# Fitting a nanobody to the helices and strands of a DUF3107 domain

How does one binder satisfy greasy side chains, charged groups and bare backbone all at once? That is the problem posed by this site on a DUF3107 domain-containing protein from an Acidimicrobiia bacterium. Its helices offer hydrocarbon surface, while its strands present backbone hydrogen-bonding groups, an aromatic ring and charges of both signs.

Target sequence: MHVRIGVVQSQKEIEVELDPNSSVKSVKRSISSDLSSGKVLWLTDSKGREVGVLASSVAYVELDPSASGRSIGFGG

Starting nanobody: QVQLVESGGGLVQAGGSLRLSCAASGFTSDNYSIHWYRQAPGKEREWVAAILVFFDFTHYADSVKGRFTISRDNAKNTVYLQMNSLKPEDTAVYYCNVYGKAEGEPAQFYWGQGTQVTVSS

The predicted pose of the binder on its target:
């Protein structure tokens, strides 16, 4: 699953490839929890690297589940 | 077909209130975000507030925190910007901006036409 995060203070887009076993429901719940805390949105990529984004900076979060699942050798 | 219709702009005295509306339709998912931007004459467009609908999360630029409130009417696909304690420096064209996915298209930004807000001293 790919997650794309837009930032209000920048034209940057942060793209994170999550573990292939990630579900939209579980990812939504985790992101919602982090955003509501008002602190940092934390994502862990498919290689175990953590990506943090200030909740106050987030413009959008797009979840793309079509990239999740069965593929082998995604690089990650 | 995406449609964004803004309303609620006008002239108001400093310290007054206005409520802007943005009616949004044509999106295929509740995974979208709705923003208000504003642009004063001779200035760059600046971000004001956002609601990330899928995550039920709102946040604001520092310049409007505590004065402006963004909200959504789930039944009407309408987002509001309640603007209280208005100041002359809030004078600008206010734009509704949506990041979302319409049928047959990738997620992208859509802009409204803008509504003028003028705050007199």
């Amino acid at each position: 699953m790919h997650v794309r995060i837009g930032v209000v203070q920048s034209q940057k887009e942060i793209e994170v490839e999550l573990d292939p076993n990630s579900s939209v429901k579980s990812v939504k719940r985790s992101i919602s929890s982090d955003l509501s805390s008002g602190k940092v949105l934390w994502l862990t990529d498919s290689k175990g690297r953590e990506v943090g984004v200030l909740a106050s900076s987030v413009a959008y979060v797009e979840l793309d589940p079509s990239a999740s699942g069965r593929s082998i050798g995604f690089g990650g | 077909q995406v449609q964004l219709v803004e309303s609620g702009g006008g002239l108001v005295q400093a310290g007054g209130s206005l409520r802007l509306s943005c009616a949004a339709s044509g999106f295929t998912s509740d995974n979208y975000s709705i923003h208000w931007y504003r642009q004063a004459p001779g200035k760059e467009r600046e971000w004001v507030a956002a609601i990330l609908v899928f995550f039920d999360f709102t946040h604001y630029a520092d310049s409007v925190k505590g004065r402006f409130t963004i909200s959504r009417d789930n039944a009407k696909n309408t987002v509001y910007l309640q603007m209280n304690s208005l100041k002359p420096e809030d004078t600008a064209v206010y734009y509704c901006n949506v990041y979302g996915k319409a049928e047959g298209e990738p997620a992208q930004f859509y802009w409204g036409q803008g509504t003028q807000v003028t705050v007199s001293s």

All structures here are computed, and all verdicts rest on predicted interface scores, with no affinity measured. Residues are numbered sequentially along each chain, with no antibody numbering scheme.

At the start, the binder's CDR2 loop lays Phe54, Phe55 and Phe57 against the target's helices. Binder Ser33, His35 and His59 hydrogen-bond to target backbone, while Leu52, Tyr99 and Phe109 meet target Tyr60. Each variant edits the best binder so far, the incumbent, and is compared with it.

## The CDR2 and CDR3 loops

What happens with phenylalanine 57 to valine in CDR2, together with tyrosine 99 to arginine in CDR3?

Result: The variant is a poorer predicted binder. Binder Phe57 rests against target Leu35 and Ala55, and Tyr99 lies on target Tyr60 while hydrogen-bonding to Glu62. The variant cannot be placed reliably, so its contacts are unknown and neither edit can be singled out.

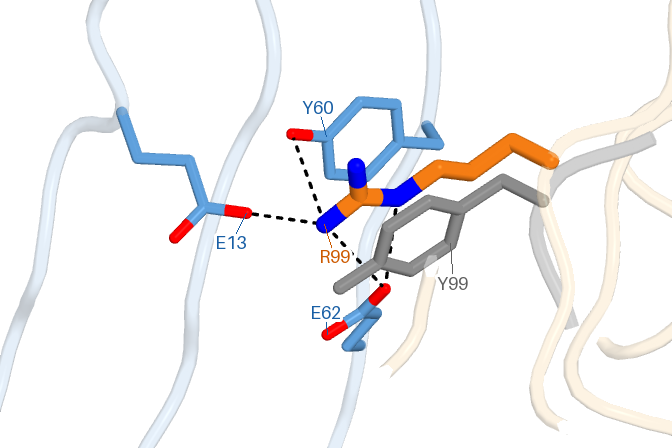
Tyrosine 99 to arginine is shown near target Glu13, Tyr60 and Glu62, with the old side chain gray, the new one orange and target residues blue. The close-ups each come from a single predicted structure, whose polar contacts are dashed; the description keeps to bonds found in a majority of the models.

Can CDR2 move a ring, through leucine 52 to phenylalanine and phenylalanine 55 to leucine?

Result: This pair is computed to be strongly unfavorable. Binder Leu52 touches target Ala59 and Tyr60, while Phe55 nestles among target Lys28, Ile31, Ser32, Leu35, Val61 and Leu63. No dependable arrangement emerges. Crowding at 52, a gap at 55, or both could be responsible.

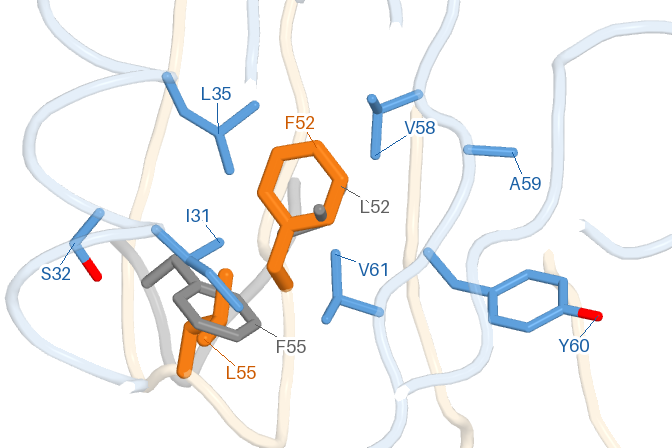
Leucine 52 to phenylalanine and phenylalanine 55 to leucine appear with target Ile31, Leu35, Ala59, Tyr60 and Val61.

What does a hydroxyl do in CDR3, with alanine 107 to serine?

Result: The variant outperforms in silico and becomes the incumbent. Alanine only grazes target Glu62, whereas serine hydrogen-bonds to it. A small donor probably suits this spot because it satisfies the carboxylate while adding little bulk.

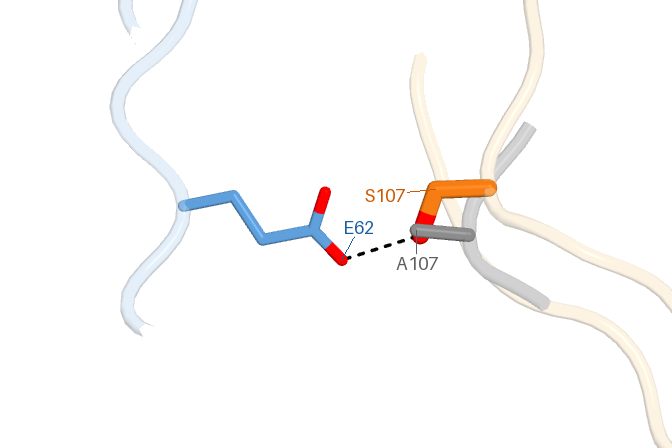
Alanine 107 to serine is drawn beside target Glu62.

And a hydroxyl in CDR2, with phenylalanine 54 to tyrosine?

Result: The edit is expected to help, and it is carried forward alongside Ser107. Either ring lies against target Lys28, and the hydroxyl shows no bond of its own. Elsewhere, binder Asn31 gains a hydrogen bond to the backbone of target Val61, so the benefit may come from a subtle reseating of the loops.

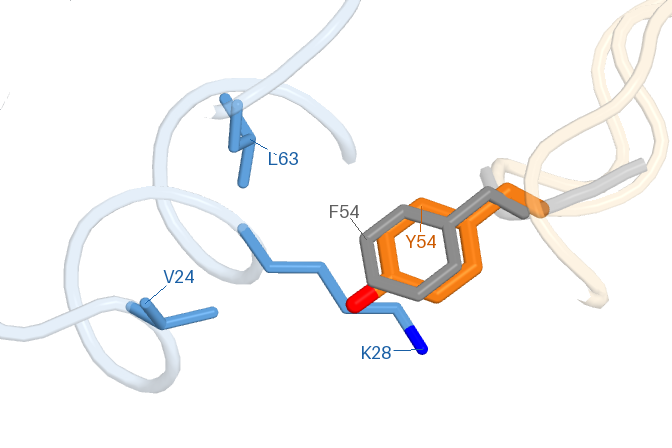
Phenylalanine 54 to tyrosine is shown with target Val24, Lys28 and Leu63.

## Side chains facing the strands and helices

How does tyrosine 99 to leucine fare against the target's strands?

Result: It is a much poorer predicted binder. In the incumbent, Tyr99 hydrogen-bonds to target Arg4 and Glu62 and leans on Tyr60. The variant has no trustworthy placement, plausibly because leucine supplies neither the flat ring nor the hydroxyl.

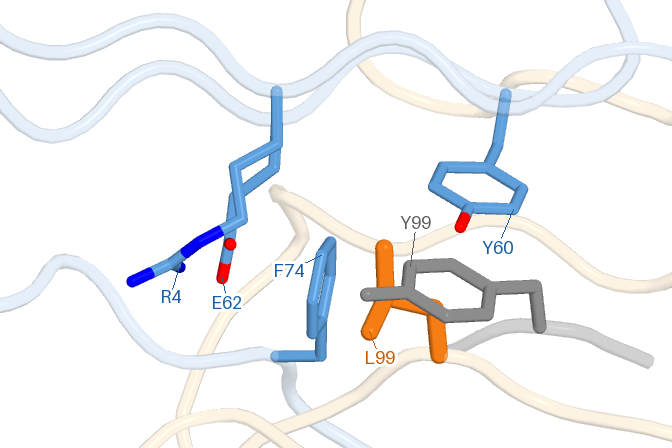
Tyrosine 99 to leucine appears near target Arg4, Tyr60 and Glu62.

On the helical side, what about phenylalanine 57 to isoleucine?

Result: The variant is far inferior by the score. The ring covers target Leu35 and Ala55, while with isoleucine the docking is uncertain. Both residues are hydrophobic, which suggests that shape and reach matter here.

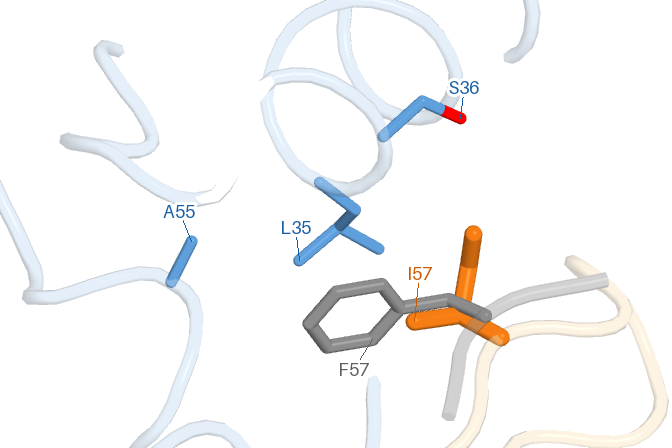
Phenylalanine 57 to isoleucine is drawn with target Leu35, Ser36 and Ala55.

Back in CDR3, what follows from serine 107 to leucine?

Result: The edit is expected to hurt badly. Leucine touches target Glu62 but cannot hydrogen-bond to it, likely leaving a charged group against hydrocarbon. Binder Asn31 also loses its bond to target Val61, and Phe57 its contact with target Ala55.

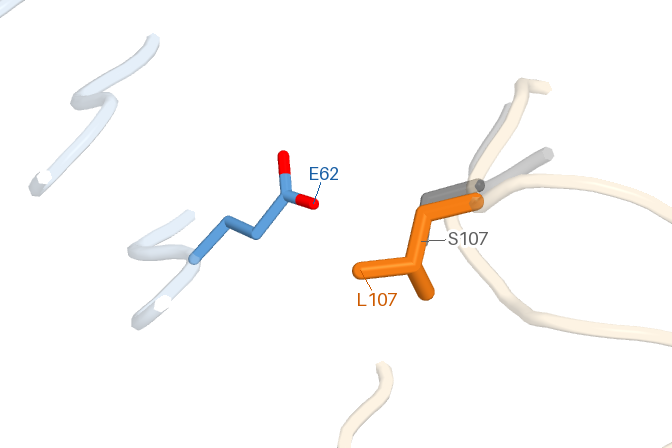
Serine 107 to leucine is shown beside target Glu62.

In CDR1, how does the site respond to histidine 35 to tyrosine?

Result: The variant underperforms severely in silico. Binder His35 both touches target Ala59 and hydrogen-bonds to its backbone. With tyrosine, no convincing complex is found. Backbone bonds demand precise geometry, and the longer side chain may overshoot.

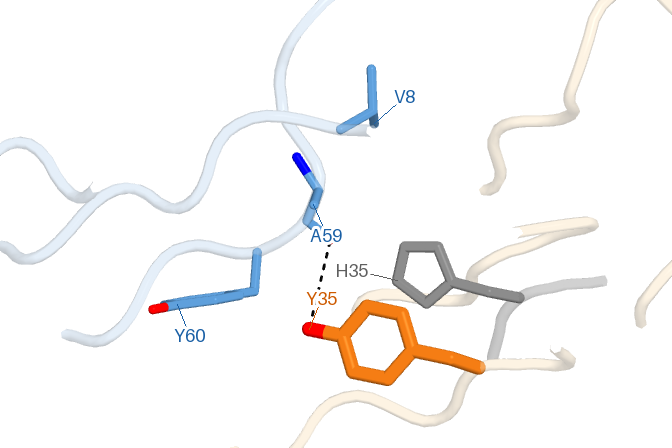
Histidine 35 to tyrosine appears with target Val8, Ala59 and Tyr60.

What of phenylalanine 55 to isoleucine, in CDR2?

Result: This edit is computed to be highly unfavorable. The ring sits among target Lys28, Ile31, Ser32, Leu35 and Val61, bridging helix and strand. The variant's position is unresolved, but a shorter, branched side chain probably cannot fill that space.

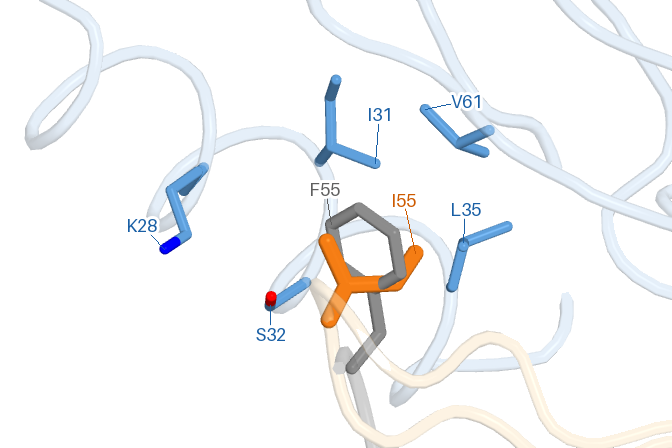
Phenylalanine 55 to isoleucine is drawn among target Lys28, Ile31, Ser32, Leu35 and Val61.

What does phenylalanine 57 to valine do on its own?

Result: It gives a far poorer predicted binder. Valine keeps target Leu35 but no longer reaches Ala55. Binder Asn31 and His59 lose their backbone bonds to target Val61 and Ser56, respectively. Binder Tyr54 newly touches target Leu63, and Tyr99 presses against target Glu62, suggesting that the nanobody shifts without the ring to prop it.

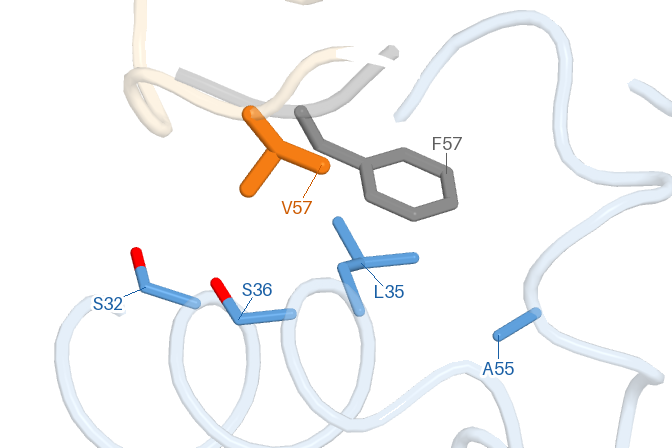
Phenylalanine 57 to valine is shown with target Ser32, Leu35, Ser36 and Ala55.

## Around the target's charged residues

With glutamates nearby, how does tyrosine 99 to arginine do alone?

Result: The variant is inferior by the score. Arginine forms salt bridges with target Glu13 and Glu62 and still lies against Tyr60. However, the hydrogen bond to target Arg4 disappears, as does the bond from binder Asn31 to target Val61. A neutral hydroxyl can serve partners of either charge, which may be worth more here than ion pairs.

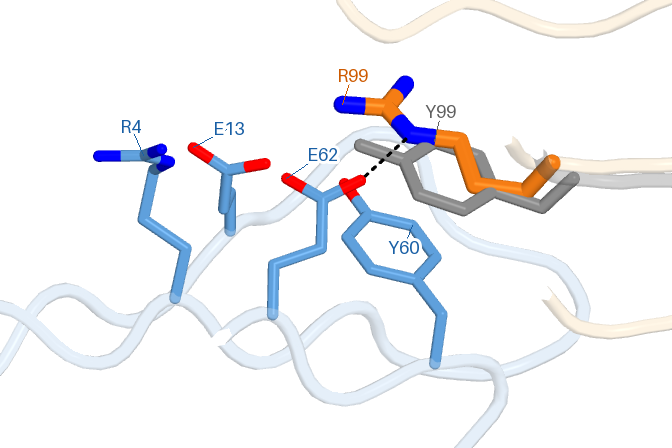
Tyrosine 99 to arginine appears with target Arg4, Glu13, Tyr60 and Glu62.

Suppose CDR2 becomes more polar, with tyrosine 54 to arginine and phenylalanine 55 to tyrosine?

Result: Together they are expected to hurt greatly. Both original rings touch target Lys28, and Phe55 also reaches the hydrophobic patch beside it. The variant has no credible docking. Arginine might repel Lys28, or the new hydroxyl might be buried without a partner, but the effects cannot be separated.

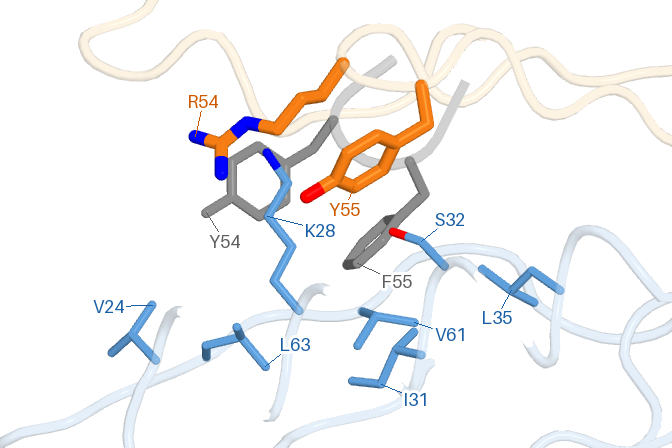
Tyrosine 54 to arginine and phenylalanine 55 to tyrosine are laid onto the incumbent's pose, near target Val24, Lys28, Ile31, Leu35 and Val61.

How does another cation behave, with tyrosine 99 to lysine?

Result: It underperforms by a wide margin in silico. Lysine touches target Tyr60 and forms a salt bridge with Glu62, but has no bond to Arg4. Binder Asn31 switches its backbone partner from target Val61 to Leu63, which Tyr54 now also touches. Binder Ser33 loses its bond to target Ala59, and Phe57 leaves target Ala55. The salt bridge seems to come at the cost of the wider fit.

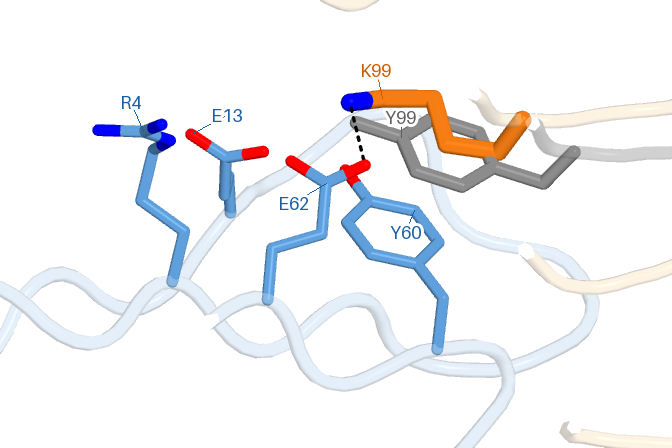
Tyrosine 99 to lysine is drawn with target Arg4, Glu13, Tyr60 and Glu62.

What about a negative charge, with serine 107 to aspartate?

Result: The edit is computed to be unfavorable. Aspartate gains a salt bridge with target Arg4, but it replaces serine's hydrogen bond to Glu62 with a close approach of like charges. Binder Tyr99 loses its bond to Glu62 too. These costs apparently outweigh the new attraction.

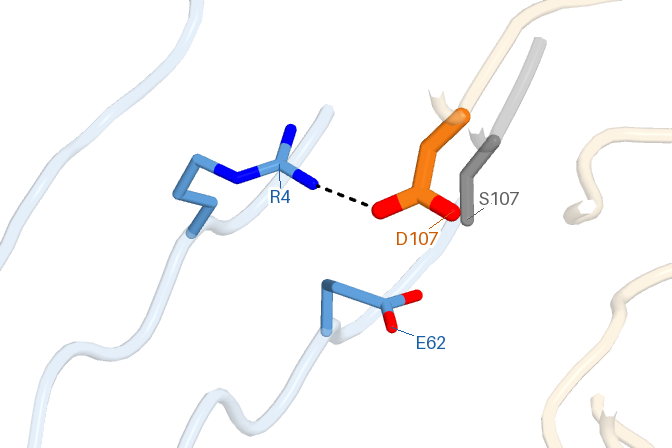
Serine 107 to aspartate is shown with target Arg4 and Glu62.

## The Ala59–Tyr60 strand and the neighboring helices

What comes of combining histidine 35 to tyrosine with tyrosine 99 to isoleucine?

Result: The variant is a much poorer predicted binder. Binder His35 ordinarily bonds to the backbone of target Ala59, and Tyr99 to target Arg4 and Glu62. No reliable complex remains to inspect. Since Tyr35 alone is already very costly, this says little about isoleucine.

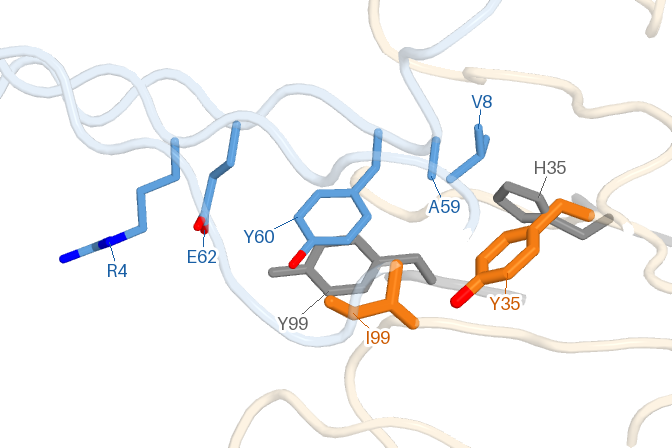
Histidine 35 to tyrosine and tyrosine 99 to isoleucine appear with target Arg4, Val8, Ala59, Tyr60 and Glu62.

Leucine branches farther from the backbone than valine, so what about phenylalanine 57 to leucine?

Result: This edit is computed to be strongly unfavorable. The ring that spans target Leu35 and Ala55 is gone, and the binding arrangement becomes uncertain. With valine and isoleucine also faring poorly, the patch appears to need an aromatic ring's length and flat face.

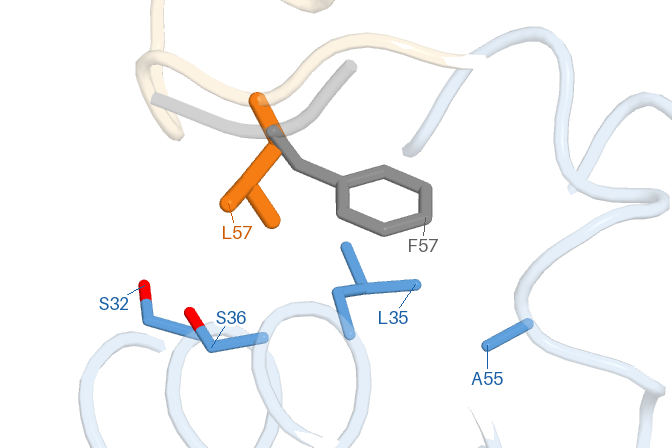
Phenylalanine 57 to leucine is drawn with target Ser32, Leu35, Ser36 and Ala55.

How about isoleucine 34 to valine in CDR1, with phenylalanine 109 to tryptophan in CDR3?

Result: The variant is superior by the score and becomes the incumbent. Position 34 makes no lasting target contact either way. At 109, phenylalanine touches target Tyr60, whereas tryptophan also covers Ala59. The broader ring is a plausible explanation, but neither edit is tested alone, so the credit belongs to the pair.

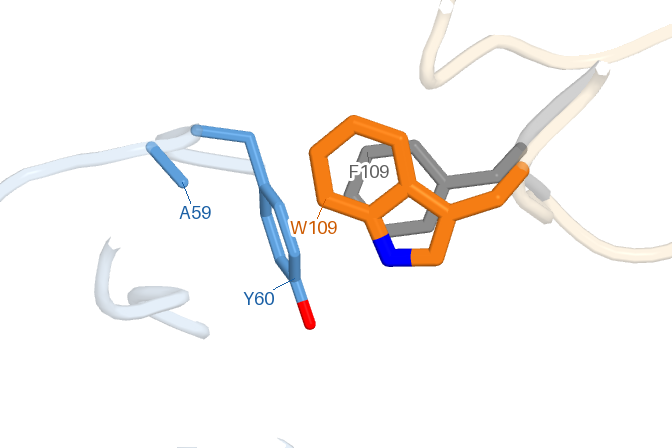
Phenylalanine 109 to tryptophan is shown with target Ala59 and Tyr60.

What happens with phenylalanine 57 to tyrosine?

Result: The edit is computed to be roughly neutral, and the incumbent stays. Tyrosine keeps the contacts with target Leu35 and Ala55 and adds a hydrogen bond to the backbone of Ala55. That bond may only repay the cost of taking the hydroxyl out of water.

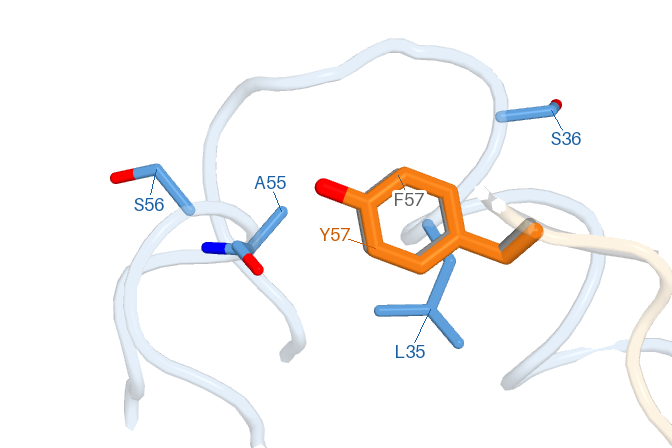
Phenylalanine 57 to tyrosine appears with target Leu35, Ser36, Ala55 and Ser56.

## What this target asks of a binder

The best design carries alanine 107 to serine, phenylalanine 54 to tyrosine, isoleucine 34 to valine and phenylalanine 109 to tryptophan. It is a far better predicted binder than the start, with a confidently modelled interface.

Final nanobody: QVQLVESGGGLVQAGGSLRLSCAASGFTSDNYSVHWYRQAPGKEREWVAAILVYFDFTHYADSVKGRFTISRDNAKNTVYLQMNSLKPEDTAVYYCNVYGKAEGEPSQWYWGQGTQVTVSS

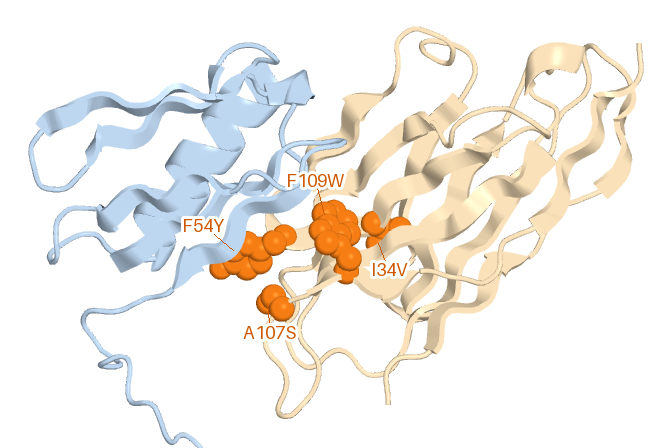
The whole final complex is shown with the target pale blue, the binder pale orange and side chains that differ from the start as orange spheres.

Against the helices, the predictions favor aromatic binder residues: tyrosine at 54 beside target Lys28, phenylalanine at 55 between helix and strand, and phenylalanine or tyrosine at 57 over target Leu35 and Ala55.

Along the target's exposed backbone, they favor keeping the hydrogen bonds of binder Asn31, Ser33, His35 and His59, though only His35 is tested directly. Around target Tyr60, the favored design has Leu52, Tyr99 and Trp109, the last introduced together with Val34. Binder Trp47, never edited, adds contact with target Val8 and Gln9.

Where target Arg4 and Glu62 lie close together, neutral hydroxyls are favored: in the final model, Tyr99 bonds to Arg4 and Ser107 to Glu62. The predictions advise against aliphatic replacements for the rings at 55, 57 and 99, tyrosine at 35, leucine at 107, and a positive charge at 99 or a negative one at 107, even when it forms a salt bridge.